Q: How can an antibody grip a mostly helical surface where arginines and glutamates sit beside nonpolar side chains? The target is a bacterial antibiotic biosynthesis monooxygenase, and the binder is an Fv, with each chain numbered sequentially.

Target: MSAVYRVDKFIVPDQAREEFWRNVRRTHAVLREQPGFLEEVLLERHSGPGRFNAVTIVKWASADDLAAARTAVEQAHRQIGFQPAEFFRTAGIEADLMNYVEVEA

Starting design: VH: EVQLVQSGAEVKKPGSSVKVSCKASGGTSSNPIDSWVRQAPGQGLEWMGAITLINGVTNYAQKFQGRVTITADESTSTAYMELSSLRSEDTAVYYCARILNFDELEMYWGQGTLVTVSS VL: NFMLTQPHSVSESPGKTVTISCTRSSGRTGLLDVQWYQQRPGSAPTTVIYEDSKRPSGVPDRFSGSIDSSSNSASLTISGLKTEDEADYYCQSYDYSKIHVIFGGGTKLTVL

The two are predicted to dock like this:
């Protein structure tokens, strides 16, 4: 099974920045404990003309591991009463969520 | 602003069950989570479990899994904690505690309910 | 779940400053969303700090909270100590991998 990268890109308004990263850190606390978690990187834009100012990357050992981790996050969010889609809409956050595979150089 | 008022003290025999109530009043909560926390005499605070009121999802500490049941009745604004198969070491003050949602983690505490388990 | 370790007791004179520590035992995840509770004998706990450093309405500003990510610890600082501050103090955080509430063991503060 090939490793899979979950790459989430966001446009986060200044006034939502603190709450956004707080929720990301809570979610990543779940992800770190899931089978097949390999790596994570949390990024903010340093410079450049692109629209996205925040990016989160998680490497998974397999697509099956990623799918199980998504289920675990959904359960955790239900337990804390967090609704990500509603949060993004209310805070004015735009998101581009995609899974990638490595390409040999 | 949220006030939590618990049911009165109880004396129970080993092997029985106890059900403690916690009625909420005042304040506004968007996605409240109610926890149950106990404190044995001279000991620290011990979390037992919680219920997320918007969806009824429960979450129990492993130590109490299988013995504790947390429920809520929305129509009366009352949560319940039931602990079964009581033993003398379950003698404690039982607290309910509420956060208004996970974006406002200020915890509001009930007055506590003493449960004494003796033969 | 991880553990939160607090000193068993601390003491200091009226008017002075005391700091109570709360250290997370293990894990790759830093300490998140720390609350502090004050409990006087015979009474329910009350919140004195939530979300690391926020004070509820009515809590004096001589109570302050902070996080030190390098040591994975939180601190409650009480300045201008008064005899009424004598109480047990508990830190509390969350194990977000299980959404469990974690309490520290408690610290008895004596004001001499």
């Amino acid at each position: 099974m090939s490793a899979v990268y979950r790459v989430d890109k966001f446009i986060v308004p200044d006034q939502a920045r603190e709450e956004f990263w707080r929720n990301v850190r809570r979610t990543h606390a779940v992800l770190r404990e899931q089978p097949g978690f390999l790596e994570e990187v949390l990024l903010e834009r340093h410079s450049g003309p692109g629209r996205f100012n925040a990016v989160t990357i998680v490497k998974w050992a397999s697509a099956d591991d990623l799918a199980a981790a998504r289920t675990a996050v959904e359960q955790a969010h239900r337990q804390i009463g967090f609704q990500p889609a509603e949060f993004f809409r209310t805070a004015g956050i735009e998101a581009d969520l995609m899974n990638y595979v490595e390409v040999e150089a | 602003e949220v006030q939590l008022v618990q049911s009165g003290a109880e004396v129970k025999k080993p092997g029985s069950s106890v059900k403690v109530s916690c009625k909420a009043s005042g304040g506004t909560s968007s996605n409240p989570i109610d926890s149950w926390v106990r404190q044995a005499p001279g000991q620290g605070l011990e979390w037992m479990g919680a219920i997320t009121l918007i969806n009824g999802v429960t979450n129990y500490a492993q130590k109490f899994q299988g013995r504790v049941t947390i429920t809520a009745d929305e129509s009366t604004s009352t949560a319940y904690m039931e602990l079964s198969s009581l033993r003398s070491e379950d003698t404690a003050v039982y607290y309910c505690a509420r956060i208004l949602n996970f974006d406002e983690l200020e915890m509001y505490w009930g007055q506590g309910t003493l449960v004494t388990v003796s033969s | 779940n991880f553990m939160l370790t607090q000193p068993h007791s601390v003491s200091e004179s009226p008017g002075k400053t005391v700091t109570i520590s709360c250290t997370r035992s293990s894990g790759r995840t830093g300490l998140l969303d720390v609350q502090w509770y004050q409990q006087r004998p015979g009474s329910a706990p009350t919140t004195v700090i939530y979300e690391d450093s926020k004070r509820p309405s009515g809590v004096p500003d001589r109570f302050s909270g902070s996080i030190d990510s390098s040591s994975n610890s939180a601190s409650l600082t009480i300045s201008g100590l008064k005899t009424e501050d004598e109480a047990d103090y508990y830190c509390q955080s969350y194990d977000y991998s299980k959404i469990h509430v974690i309490f520290g063991g408690g610290t008895k503060l004596t004001v001499l």

A: It has to match mixed charges while covering nonpolar surface. Initially, VL Asp33 and Glu51 form salt bridges with target arginines, while VH Phe102 lies against target Arg26 and Ile80. All structures and outcomes here are computed, not measured.

Q: In the first round, does threonine in place of VH Asn31 leave binding unchanged?

A: Yes, predicted binding is about the same, so asparagine stays. Either residue at this CDR-H1 position only grazes target Gly81.

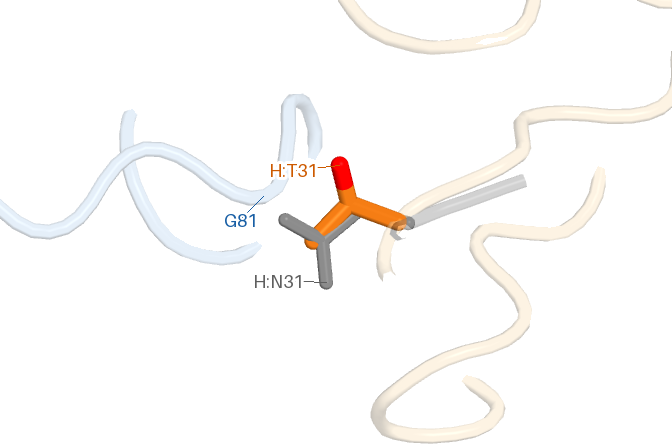
Threonine in place of VH Asn31 near target Gly81, with the old side chain gray, the new one orange and the target's residues blue. Only one of the repeated predictions is pictured each time, with dashes for its possible hydrogen bonds; the discussion ignores those that don't recur across predictions.

Q: How does valine in place of VH Ile54 alter the interaction?

A: It leaves the modelled interaction essentially unaltered and is not kept. Neither CDR-H2 side chain makes lasting contact with the target.

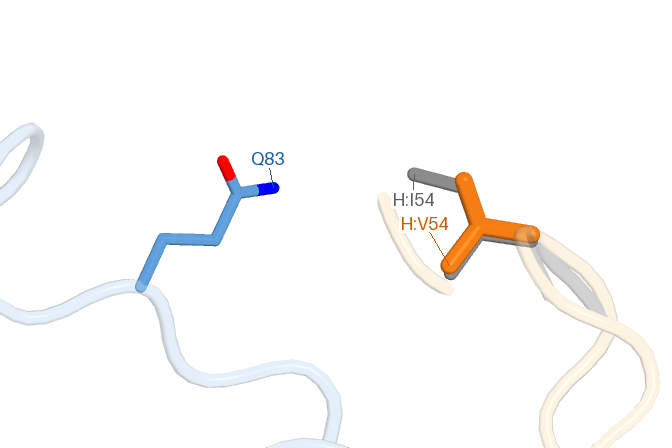
Valine in place of VH Ile54, with target Gln83.

Q: What is expected of glycine in place of VH Asp103?

A: Binding likely improves, making this the best design so far. The CDR-H3 aspartate sits near target Glu19, another negative charge, whereas glycine just brushes target Arg26. Relief of repulsion is a plausible reason, though added backbone freedom could also contribute.

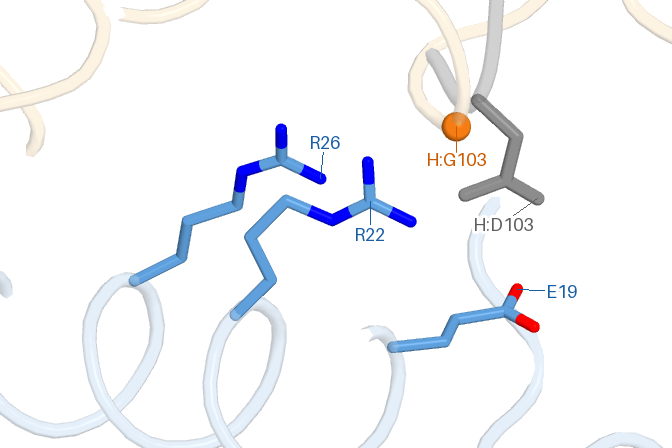
Glycine in place of VH Asp103, with target Glu19, Arg22 and Arg26.

Q: Does tyrosine in place of VL Lys54 make that design a poorer binder?

A: No, it is predicted to be equivalent, and lysine stays. This CDR-L2 lysine lies near the similarly charged target Arg22, while tyrosine finds no stable partner. Removing a like charge does not always help.

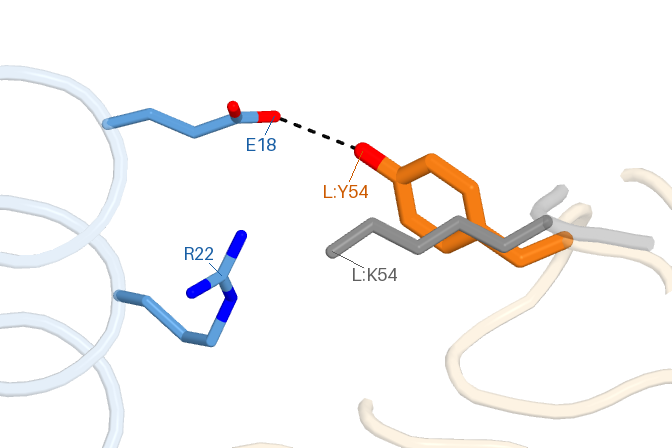
Tyrosine in place of VL Lys54, with target Glu18 and Arg22.

Q: With lysine in place of VL Arg28 and isoleucine in place of VL Thr29, is affinity gained or lost?

A: Neither; computed affinity is conserved, and the pair is dropped. In CDR-L1, arginine's hydrogen bond to the target Arg32 backbone and threonine's contact with target Ala29 both disappear. Contacts around target Arg26 rearrange, perhaps compensating.

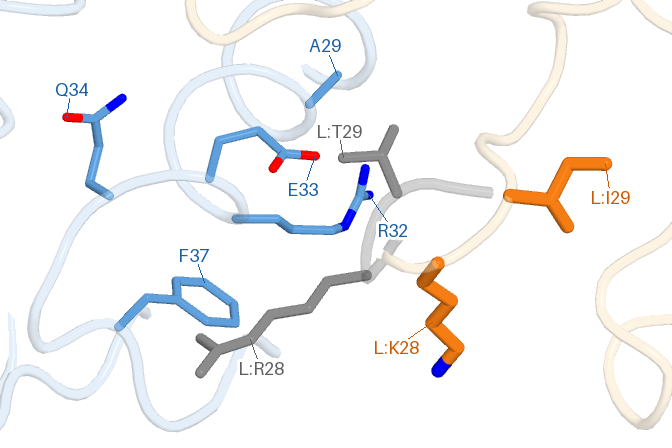
Lysine and isoleucine in place of VL Arg28 and Thr29, with target Ala29, Arg32 and Glu33.

Q: Does serine in place of VL Thr29 leave binding unchanged?

A: Yes, roughly unchanged in the prediction, so it is not adopted. Contact with target Ala29 gives way to a hydrogen bond with target Glu33, apparently an even trade.

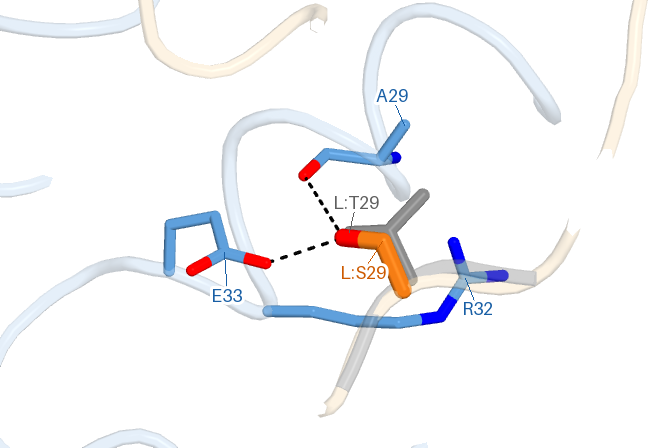
Serine in place of VL Thr29, with target Ala29, Arg32 and Glu33.

Q: How do asparagine in place of VL Thr29 and aspartate in place of VL Gly30 alter the interaction?

A: The modelled interaction is enhanced, and both mutations carry forward. Where threonine simply rests against target Ala29, asparagine nestles against target Ala29 and Arg32, hydrogen bonding to the target's Ala29 backbone, Arg32 and Glu33. An amide both donates and accepts hydrogen bonds, which may suit this mixed patch. VL position 30 has no lasting contact before or after, but neither mutation is tested alone, so the credit belongs to the pair.

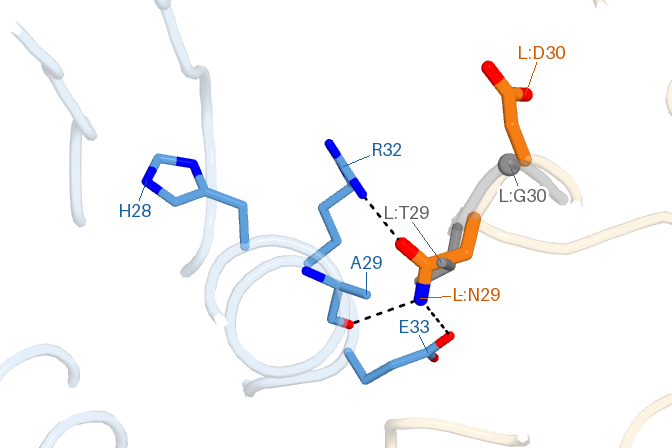
Asparagine and aspartate in place of VL Thr29 and Gly30, with target Ala29, Arg32 and Glu33.

Q: What is the expected outcome of glutamate in place of VH Thr52?

A: Binding is likely greatly impaired relative to the best design so far, so threonine stays. In CDR-H2 it fits against target Gln79 and hydrogen bonds to that residue's backbone. Glutamate hardly reaches target Arg78, and VH Asn55 loses its bond to that arginine's backbone as nearby contacts reshuffle. A longer, charged side chain that cannot donate a hydrogen bond probably fits poorly here.

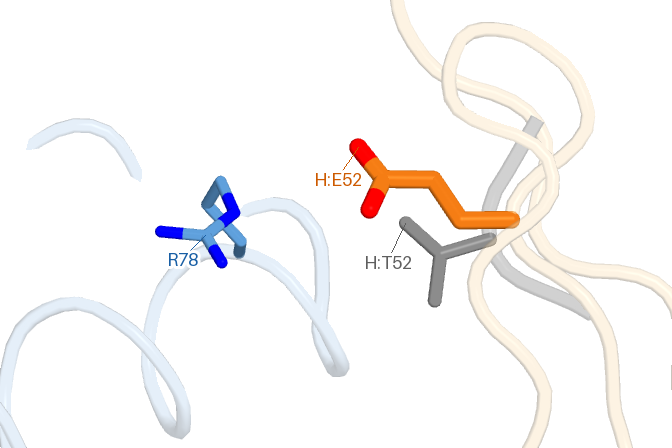
Glutamate in place of VH Thr52 near target Arg78, with the old binder laid onto the new pose.

Q: Is the variant with glycine in place of VH Ile33 a poorer binder?

A: Yes, it is predicted to be poorer and is set aside. The CDR-H1 isoleucine touches target Ile80, and glycine has no side chain to do so. The binder shifts, and VH Thr52 loses its hold on target Gln79, suggesting that this nonpolar bulk helps seat the loops.

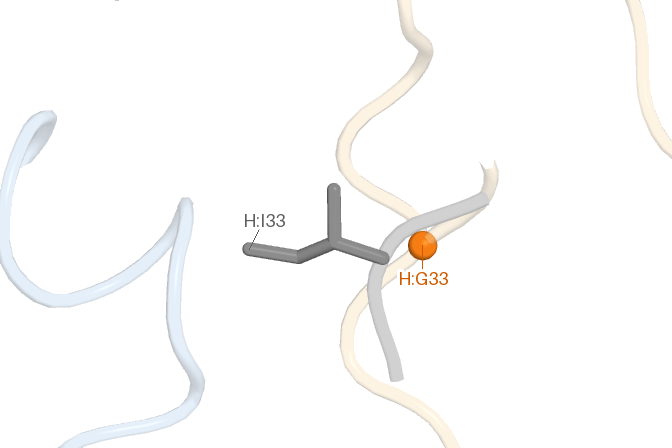
Glycine in place of VH Ile33, with the old binder laid onto the new pose and no target residue close enough to draw.

Q: Does valine in place of VL Ile99 gain or lose affinity?

A: It gains predicted affinity and joins the best design so far. Both CDR-L3 side chains lie against target Ala76, Gln79 and Ile80, and some packing elsewhere is lost, so the contacts do not explain the gain.

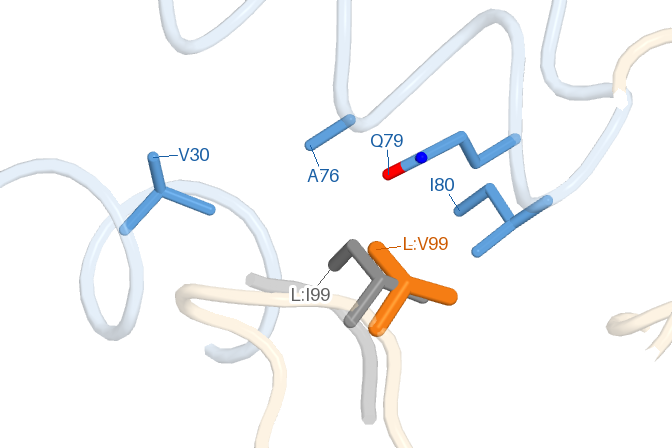
Valine in place of VL Ile99, with target Ala76, Gln79 and Ile80.

Q: Does tyrosine in place of VL Arg28 leave binding unchanged?

A: Yes, computed binding is much the same, and arginine remains. Tyrosine still leans on target Arg32 but lacks the bond to its backbone. VL Asn29 also loses hydrogen bonds, possibly offset by a new salt bridge between VL Asp30 and target Arg32.

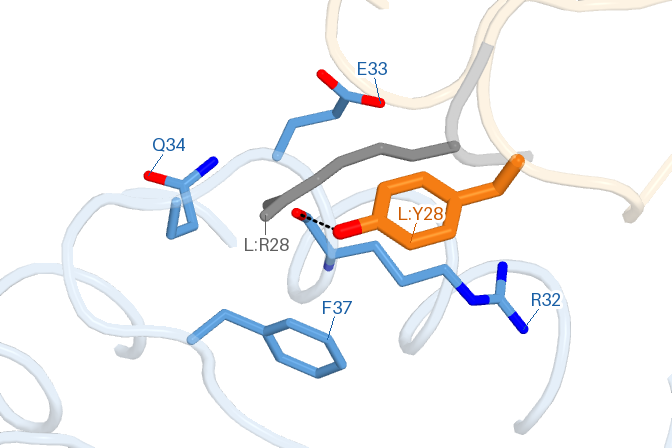
Tyrosine in place of VL Arg28, with target Arg32, Glu33, Gln34 and Phe37.

Q: How do asparagine in place of VH Val57 and glutamate in place of VL Leu32 affect the interaction?

A: They leave the predicted interaction about level, and neither is kept. The CDR-H2 residue switches its contact from target Gln79 to Arg78. In CDR-L1, leucine lies along target Arg25 and Arg26, whereas glutamate engages neither despite its complementary charge. This round cannot separate the two effects.

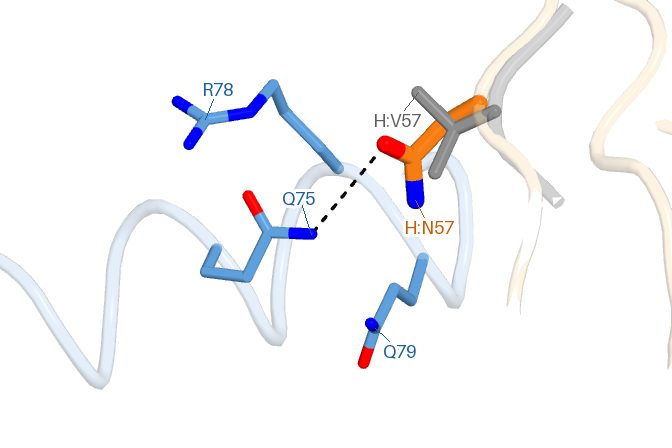
Asparagine in place of VH Val57, with target Gln75, Arg78 and Gln79.

Q: What is expected from phenylalanine in place of VL Tyr96?

A: Binding is likely impaired, so tyrosine stays. The CDR-L3 ring still meets target Arg26 and now touches target Ala29, but without the hydroxyl its hydrogen bond to that arginine is gone. This may explain the decline, along with hydrogen bonds lost at VL Asn29.

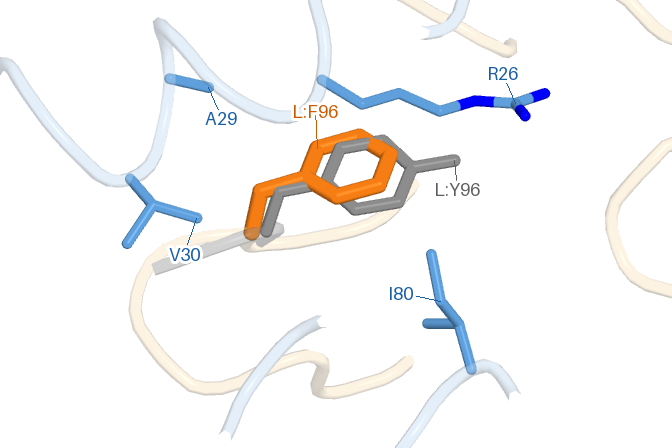
Phenylalanine in place of VL Tyr96, with target Arg26, Ala29, Val30 and Ile80.

Q: Does phenylalanine in place of VL Val99 give a poorer binder?

A: No, it is predicted to be a better one and is kept. Phenylalanine gives up target Ala76, retains target Gln79 and Ile80, and hydrogen bonds to that glutamine through its own backbone. VH Ile33 and Thr52 gain contact with target Ile80, and VH Asn59 bonds to target Gln79. Since the smaller valine also beats isoleucine, a better overall fit seems likelier than an effect of size alone.

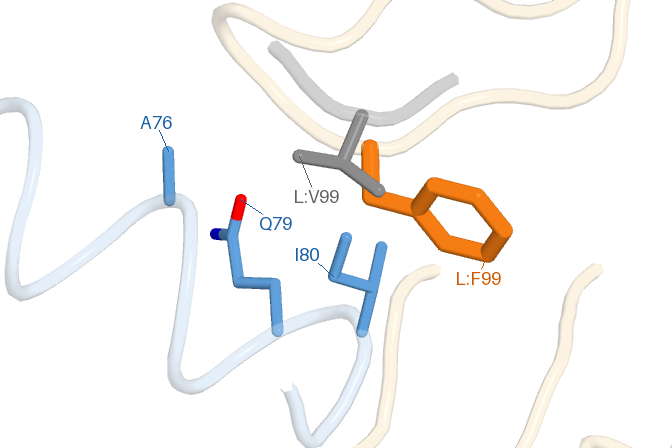
Phenylalanine in place of VL Val99, with target Ala76, Gln79 and Ile80.

Q: Is affinity gained or lost with threonine in place of VL Arg28?

A: Neither; modelled affinity is conserved, and arginine stays. By this round it only skims target Arg32 and Phe37, and threonine sits just as lightly by target Arg32 and Glu33.

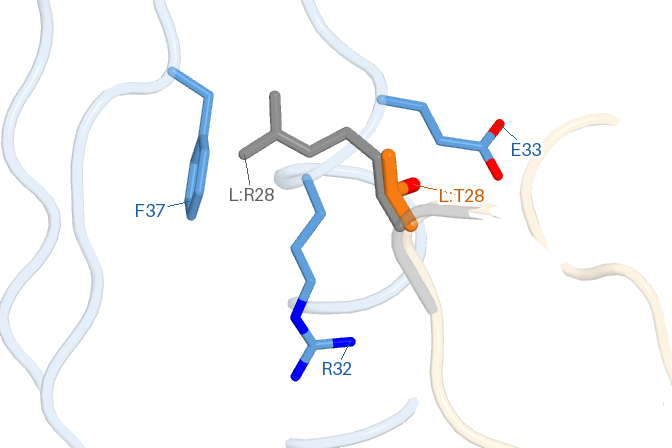
Threonine in place of VL Arg28, with target Arg32, Glu33 and Phe37.

Q: Which design is best overall?

A: The one carrying VH Gly103 with VL Asn29, Asp30 and Phe99. It is predicted to bind far better than the start, and its interface is modelled with confidence.

Final design: VH: EVQLVQSGAEVKKPGSSVKVSCKASGGTSSNPIDSWVRQAPGQGLEWMGAITLINGVTNYAQKFQGRVTITADESTSTAYMELSSLRSEDTAVYYCARILNFGELEMYWGQGTLVTVSS VL: NFMLTQPHSVSESPGKTVTISCTRSSGRNDLLDVQWYQQRPGSAPTTVIYEDSKRPSGVPDRFSGSIDSSSNSASLTISGLKTEDEADYYCQSYDYSKFHVIFGGGTKLTVL

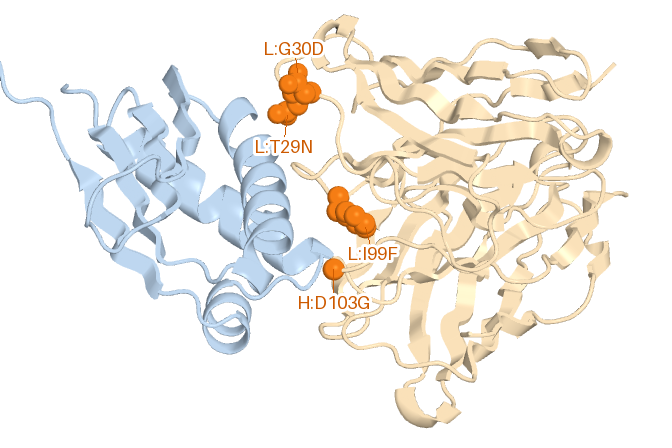
The final complex, with the target pale blue, the binder pale orange and the side chains that differ from the start as orange spheres.

Q: What does this target want from a binder?

A: Around target Gln79 and Ile80, the predictions favor a small hydrogen bond donor at VH Thr52, nonpolar bulk at VH Ile33 and an aromatic ring at VL Phe99. At target Arg26, they favor VL Tyr96 with its hydroxyl intact. VH Phe102 and the acidic VL Asp33 and Glu51 also engage the target's arginines, though no mutation tests them. Beside target Arg32 and Glu33, the favored pairing is the amide of VL Asn29 with the acid of VL Asp30, while VL position 28 tolerates varied side chains.

The predictions argue against aspartate at VH 103 near target Glu19, glutamate at VH 52, glycine at VH 33 and phenylalanine at VL 96.